Engineer: The target is ribosome maturation factor RimP from Brevibacterium: MKNEAQQVTDLIRTPLSQAGLIVEDVKAHAAGQYRKVTVVIDLDTDTSDPVSLDTIAQATKIVSELIDDVELFNDKPYDLEVTSPGATRELTAKRHFLRNRGRNLDVRTNGPTYTGELVDVTDKGITLMDTKKVDYVIPFSDITKAKVVLKFR

The starting design is a 76-residue minibinder: MSDLSDDGNFPIKIYRPRPGGKNPSPSIIISRLDENGEPTDERLELDAEEFRRMGVSELAERFEAAVEAFRQRLRQ

Backbone model:
């Protein structure tokens, strides 16, 4: 089997989905003696609850048990890393915005860039509120790049 | 990161040693990430048997205790 990332994805997607989790990404890297599989998961909900350590640990137990029975990297040792989407994750779908309601975003458009709290998500776009409580309605079609602002300072 | 604080990413690292040998290396590492997404020394190391036995709430408590112990050592 030559594609460890796809093999892991195929193995874990349905069991994680049954536990309420989405597989956002899987990467497999092998360089010399170093081998790593990174699994990025998120909650399969429209709520904005953070992905907790409990959730990451649960996902890790599920993934670890599943891959224990499969030969990866020709049974050579490797690191398994399970994590949530990082702060620099680009938001590209309505689901990503729904999961981040209440967080501060940096949203680039063809015109201005907006920074503010994500207070609403609809089928057509988002609403940001700046520090002066001014709302900006931004259609999805206007958004060229969006990300969460980590540690607002 | 899914929340507004430092708690967003907790990569769990599993080192899978060869069967049948003595296993001196930690099998599971839970660590906080820095701003570049790299693991820090704020971490908890477990063997695979401990990780299998623990419930997720205990893992979280053990992780927080390990982080606090590390931070206290830095203050000394």
């Amino acid at each position: 089997m030559k594609n460890e990332a796809q093999q892991v994805t195929d193995l874990i997607r349905t069991p994680l989905s049954q536990a309420g989790l989405i597989v956002e990404d899987v990467k497999a890297h092998a360089a010399g003696q170093y081998r790593k599989v990174t699994v990025v998961i998120d909650l399969d909900t429209d709520t904005s609850d953070p992905v907790s350590l409990d959730t990451i640990a649960q996902a890790t137990k599920i993934v670890s048990e599943l891959i224990d029975d499969v030969e990866l990297f020709n049974d050579k040792p490797y690191d398994l890393e399970v994590t949530s989407p990082g702060a620099t994750r680009e938001l590209t779908a309505k689901r990503h915005f729904l999961r981040n309601r209440g967080r501060n975003l940096d949203v680039r458009t063809n015109g201005p860039t907006y920074t503010g709290e994500l207070v609403d998500v609809t089928d057509k776009g988002i609403t940001l509120m700046d520090t002066k409580k001014v709302d900006y309605v931004i259609p999805f079609s206007d958004i060229t790049k969006a990300k969460v602002v980590l540690k607002f300072r | 990161m899914s929340d507004l604080s430092d708690d967003g990413n907790f990569p769990i690292k599993i080192y899978r040693p060869r069967p049948g040998g003595k296993n001196p290396s930690p099998s599971i590492i839970i660590s906080r990430l820095d701003e570049n997404g790299e693991p820090t020394d704020e971490r908890l190391e477990l063997d695979a048997e401990e990780f299998r036995r623990m419930g997720v709430s205990e893992l979280a408590e053990r992780f927080e205790a390990a982080v606090e112990a590390f931070r206290q050592r830095l203050r000394q």

How does it sit?

Analyst: Every structure and outcome here is a model prediction, and experiments might show something different. On the binder's first strand, I14 rests against target T60, while R16 forms a salt bridge with target D68 and a hydrogen bond to Y78. Binder F51, M54, V56, A60 and F63 line the target helix from L53 to K61, and binder M1 meets target L150. This design is our initial reference.

Engineer: What about I14R with Y15R, both on the first strand? I14 contacts target T60, and Y15 has no steady partner.

Analyst: Predicted binding is about unchanged, so the reference stays. The candidate has no reliable pose, which leaves the role of each arginine unclear.

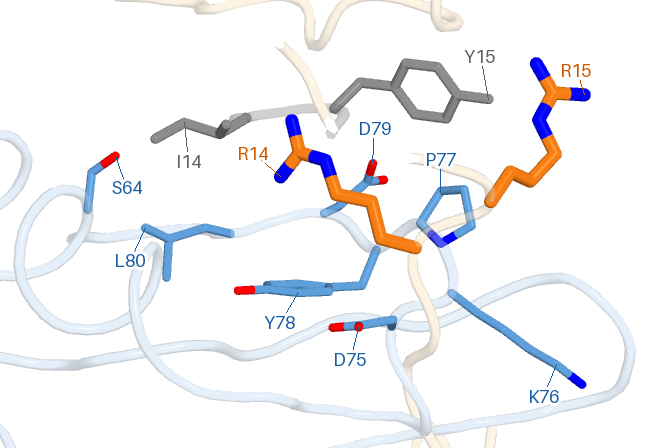
I14R and Y15R on the earlier pose near target S64 and D75 to L80, with old side chains gray, new ones orange and target residues blue. Only one of the repeated predictions is pictured each time, with dashes for its possible hydrogen bonds; the description keeps to bonds found in a majority of the models.

Engineer: And L59A with F63M, in the second helix? L59 grazes target L53, A57 and K61, and F63 leans on L53.

Analyst: The pair is expected to reduce affinity and is dropped. No pose is dependable. Both replacements remove hydrophobic bulk, which may weaken the helix's packing, but neither can be singled out.

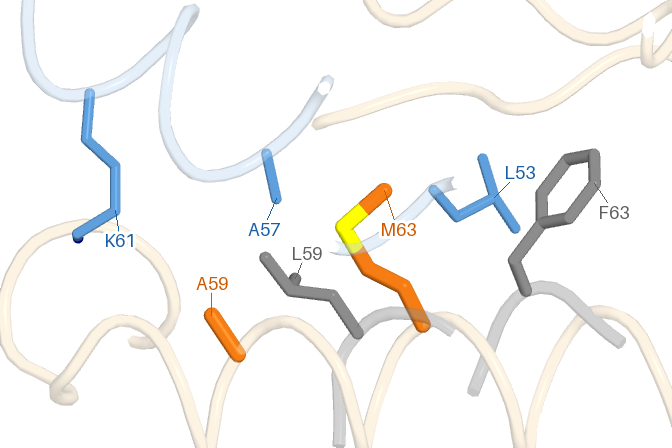
L59A and F63M beside target L53, A57 and K61.

Engineer: Suppose Y15R comes with E64Y, in the second helix. Neither old residue holds a steady target contact.

Analyst: Predicted binding is stronger, and this becomes the reference. R15 forms a salt bridge with target D79 and lies against E81, while Y64 just brushes target L53. A positive side chain plausibly suits that acidic strand, though this candidate alone cannot divide the credit.

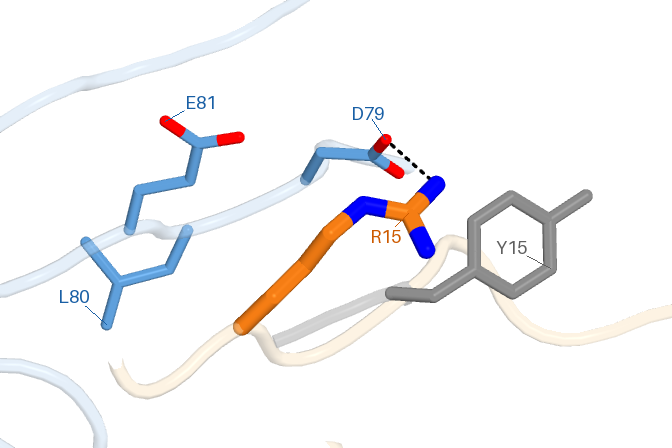
Y15R near target D79, L80 and E81, with the old binder laid onto the new pose.

Engineer: What does R15Y do, keeping Y64 but replacing the arginine that meets target D79 and E81?

Analyst: The predicted effect is negative, so R15 stays. Tyrosine still touches E81 but cannot form the salt bridge, and binder R16 trades packing against target Y78 for S64. This isolates a contribution from R15, probably through its charge.

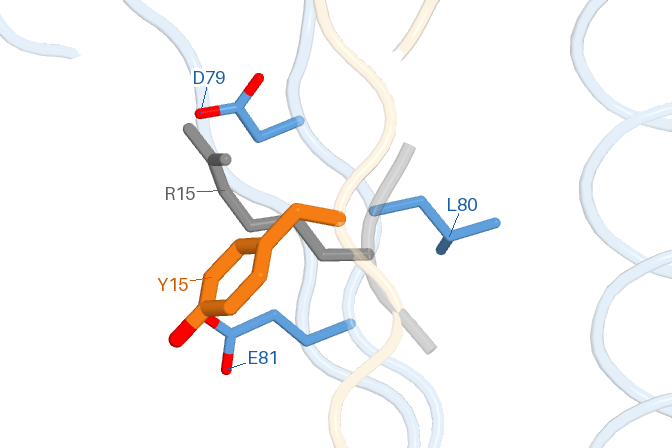
R15Y beside target D79, L80 and E81.

Engineer: K13F is on the same strand. The lysine touches target T83 and forms a salt bridge with E81.

Analyst: Predicted binding is far weaker, and K13 is kept. With no trustworthy pose, I can only suggest that a bulky, rigid ring fits poorly against this polar surface.

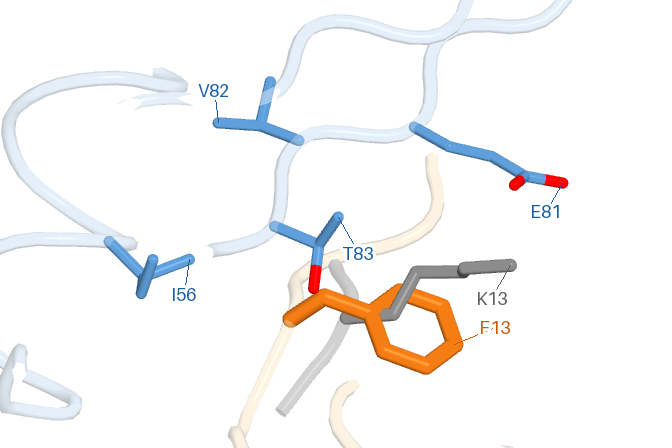
K13F near target I56, E81, V82 and T83.

Engineer: How about L59R? That second-helix leucine only skims target L53 and A57.

Analyst: It is expected to reduce affinity sharply and is discarded. The pose is uncertain, and such light contacts don't explain the loss. The leucine may support the binder's own core, where a charge would be costly.

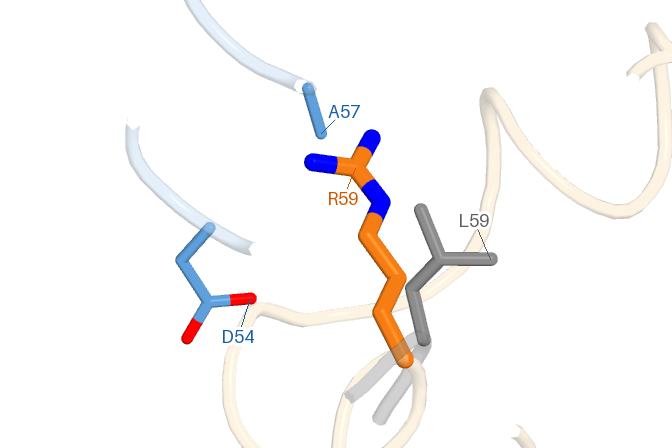
L59R near target D54 and A57.

Engineer: What happens with P11Y, early in the first strand, where proline contacts target G86?

Analyst: Predicted binding is improved, making this the reference. The pose shifts, and Y11 lies across target E81 and T83. Binder N9 gains a hydrogen bond to target S84, and binder F10 reaches target L53 and bonds through its backbone to T83. Binder I12 gives up its backbone bond to T83, and I14 leaves target I56 and A57. Tyrosine offers a broad face and the backbone NH that proline lacks, which may let the strand settle better.

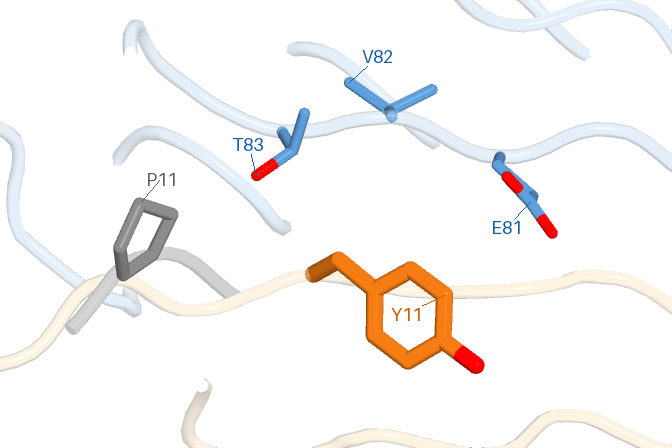
P11Y beside target E81, V82 and T83, with the old binder laid onto the new pose.

Engineer: Consider R18Q. This loop arginine touches target Y34 and forms a salt bridge with D79.

Analyst: Predicted binding is essentially unchanged, and R18 remains. Q18 contacts target P77, while binder R15 picks up a salt bridge to D79 that it lacks in the shifted reference. The arginines may be able to cover for each other.

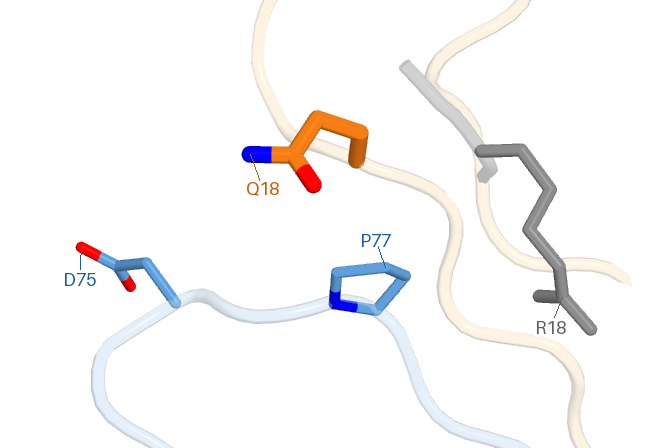
R18Q near target D75 and P77, with the old binder laid onto the new pose.

Engineer: And V56M? That second-helix valine nestles among target D54, A57, Q58 and K61.

Analyst: The predicted effect is strongly negative, so valine stays. Methionine keeps D54, A57 and K61 but loses Q58, and binder I30 comes away from target L53. The longer side chain probably disturbs a close fit against the helix.

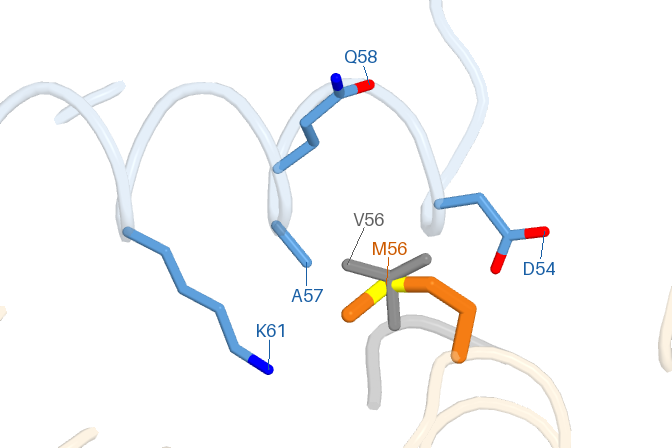
V56M against target D54, A57, Q58 and K61.

Engineer: What about G37D, at a loop glycine with no steady target contact?

Analyst: This replacement is expected to enhance affinity and joins the reference. D37 sits against target G86 and T88, hydrogen bonding to T88 and to the backbone of A87 and T88. A short carboxylate is well suited to accepting bonds from a loop's NH and hydroxyl groups, which likely explains the gain. Binder F10 also reaches target I56, R15 bridges to target D79, and P19 meets target D75.

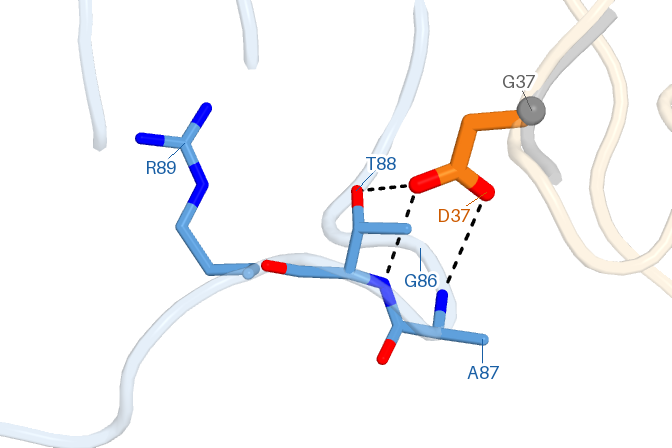
G37D beside the target loop of G86, A87, T88 and R89.

Engineer: Take F10N. This first-strand phenylalanine contacts target L53 and I56, with a backbone hydrogen bond to T83.

Analyst: Predicted binding is much weaker, and F10 is retained. N10 leaves the hydrophobic patch, and its backbone bonds to target S84 instead. Binder R52 and V56 lose target K61, and binder S57 loses target D54. The ring seems to be an anchor that a small polar group cannot replace.

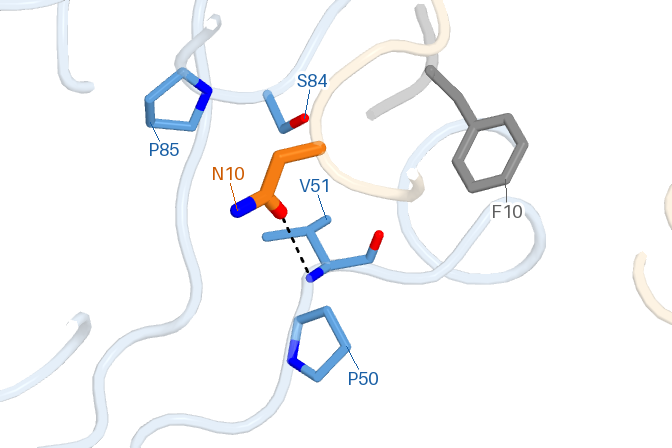
F10N near target P50, V51, S84 and P85, with the old binder laid onto the new pose.

Engineer: How does V56P fare in the valine's niche among target D54, A57, Q58 and K61?

Analyst: The predicted effect is roughly neutral, so the reference stands. Proline keeps those partners. Binder L59 and A60 gain contact with the target helix, while binder E35 loses target L150 and S57 loses its bond to target D54. Given the methionine result, compactness appears to matter here.

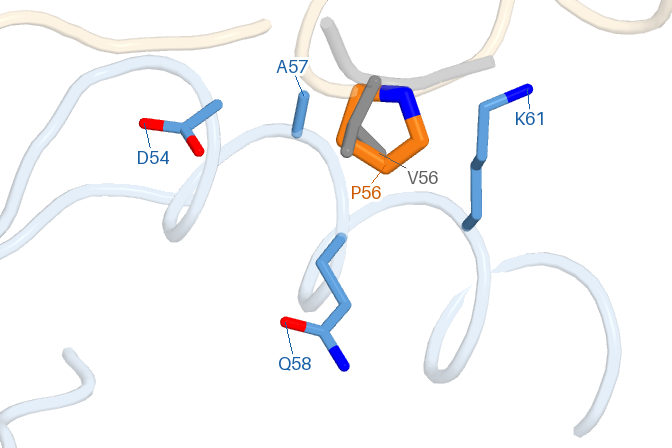
V56P against target D54, A57, Q58 and K61.

Engineer: And K13I? The lysine now lies along target D79 and E81, with its salt bridge to D79.

Analyst: Predicted binding hardly changes, and lysine stays. I13 only grazes target D79, L80 and E81, but binder R18 takes up a salt bridge to D79, and R16 moves its backbone bond from target Y78 to D79. The charge at 13 therefore looks dispensable here. Phenylalanine's trouble may be its shape, although that candidate comes from an earlier reference.

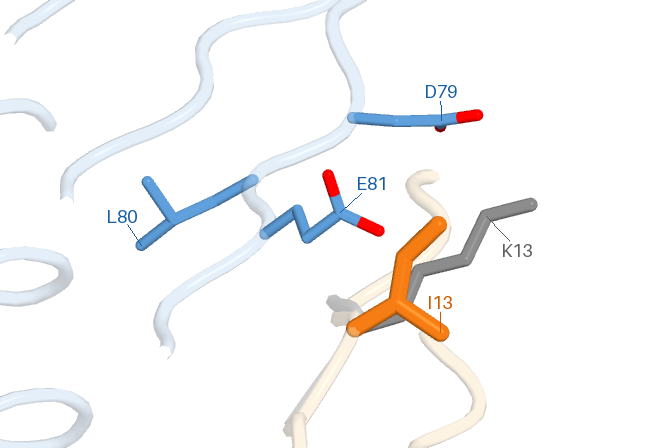
K13I beside target D79, L80 and E81.

Engineer: What of S57R, where the second-helix serine hydrogen bonds to target D54?

Analyst: Predicted binding is about the same, so it is not adopted. R57 makes only glancing contact with D54, with no salt bridge. The serine's bond seems to contribute little, and a nearby opposite charge does not guarantee pairing.

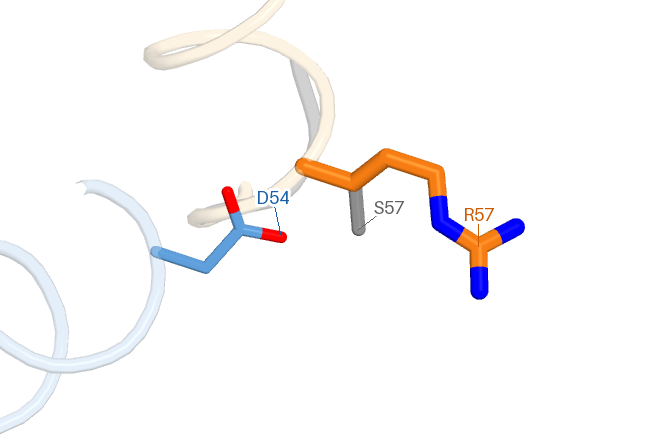
S57R beside target D54.

Engineer: Suppose F10N and V56P come together. F10 holds target L53, I56 and T83, and V56 meets target D54, A57, Q58 and K61.

Analyst: Predicted binding is reduced, and both are left out. The pose shifts, with N10 just reaching target V51 and P56 keeping only D54. Binder N9 loses its bonds to target T83 and S84, while Y11 gains target P85 and G86, and K13 bridges to target E81. The single replacements point to the missing ring as the likelier cause.

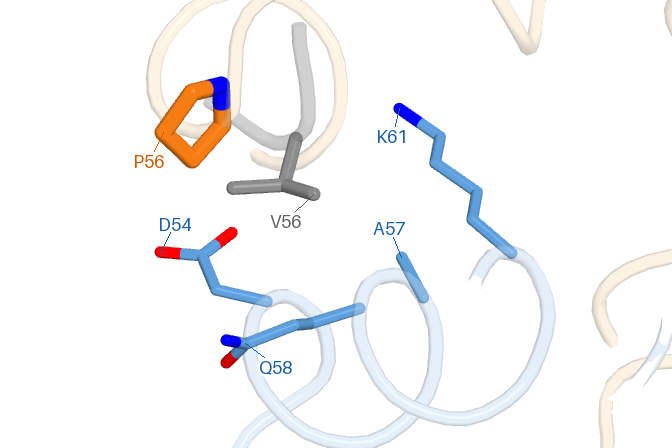
V56P near target D54, A57, Q58 and K61.

Engineer: What about L59V? The leucine now lightly touches target A57 and K61.

Analyst: The predicted effect is negligible, and leucine remains. V59 rests against A57, and binder L4 gains contact with target L150. Since valine is tolerated and arginine is not, hydrophobic character may matter more than exact shape.

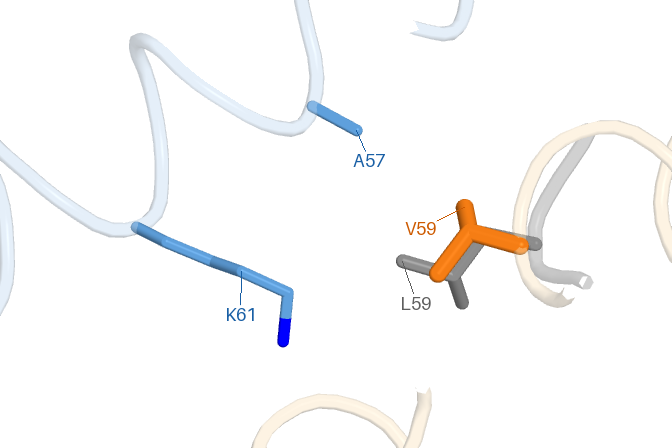
L59V near target A57 and K61.

Engineer: And I14A? This strand isoleucine contacts target T60 and pairs backbone to backbone with L80.

Analyst: It is expected to reduce affinity greatly, so I14 stays. The backbone bond survives, but the T60 contact goes. Binder Y11, I12 and E35 lose target T83, L53 and L150 respectively, despite new contacts from F10 to target S52 and Y11 to E81. Alanine probably leaves a gap. Size may be the issue, since the earlier pair containing a long arginine here shows no predicted loss.

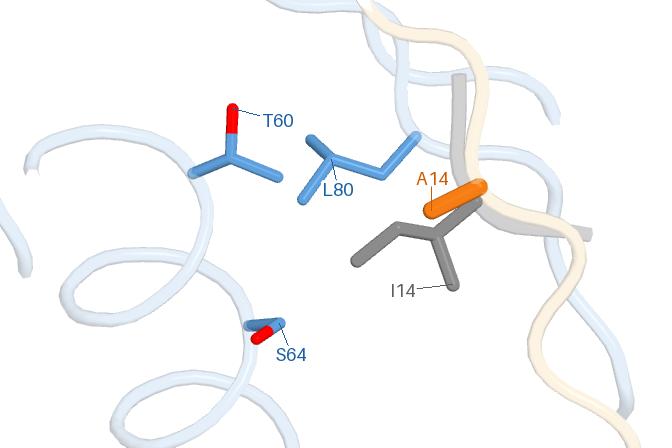
I14A near target T60, S64 and L80.

Engineer: What does L4I do, in a loop with no steady target contact?

Analyst: Predicted binding is effectively unchanged, and the reference holds. Isoleucine finds no lasting partner either, as might be expected of a conservative swap outside the interface.

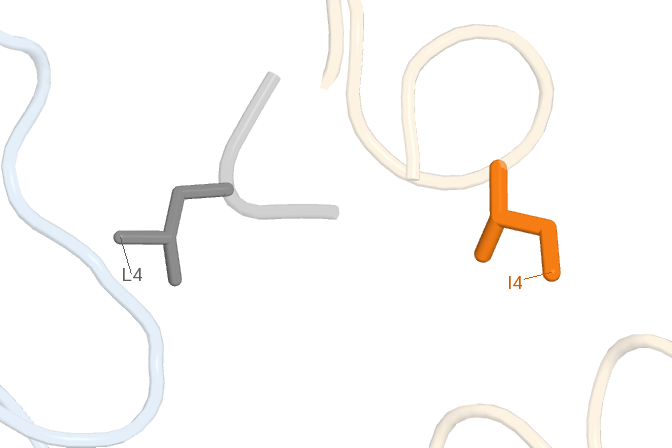
L4I, with the old binder laid onto the new pose and no target residue close enough to draw.

Engineer: Which design comes out best overall?

Analyst: The one carrying P11Y, Y15R, G37D and E64Y. Its predicted binding is far stronger than the starting design's, and its interface is modelled with confidence. Its sequence is: MSDLSDDGNFYIKIRRPRPGGKNPSPSIIISRLDENDEPTDERLELDAEEFRRMGVSELAERFYAAVEAFRQRLRQ

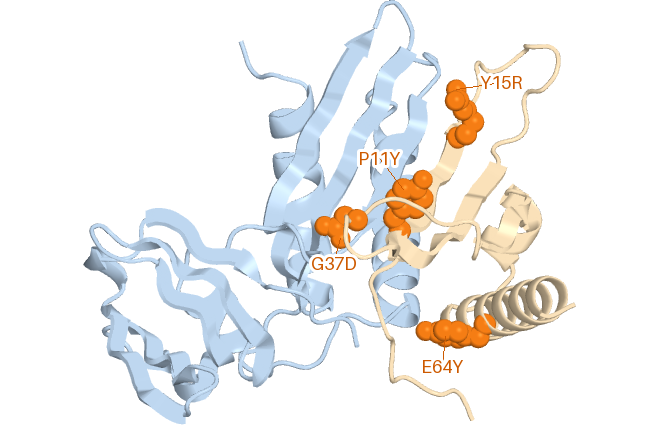
The final complex, with the target pale blue, the binder pale orange and side chains that differ from the start as orange spheres.

Engineer: So what does this target want from a binder?

Analyst: The predictions favor a strand that pairs with the target's own, with binder I12, I14 and R16 bonding to the backbone of target V82, L80 and Y78. Facing the target helix, they favor an aromatic ring at binder 10 over target L53 and I56, and a substantial side chain at 14 against target T60, with I12 packed between. Along the target strand, they favor tyrosine at binder 11 over E81 and T83, and arginine at 15 near D79. Binder R16 keeps its salt bridge to target D68.

Elsewhere, they favor aspartate at binder 37 for the target's G86 to T88 loop, a compact residue at 56 and a hydrophobic one at 59. Binder F51 and F63 also cover the target helix, though neither is varied alone, and Y64's contribution is unresolved. Binder positions 4, 18 and 57 accept the replacements tried with no predicted gain. The changes to avoid are asparagine at 10, phenylalanine at 13, alanine at 14, methionine at 56 and arginine at 59, each of which brings a large predicted loss.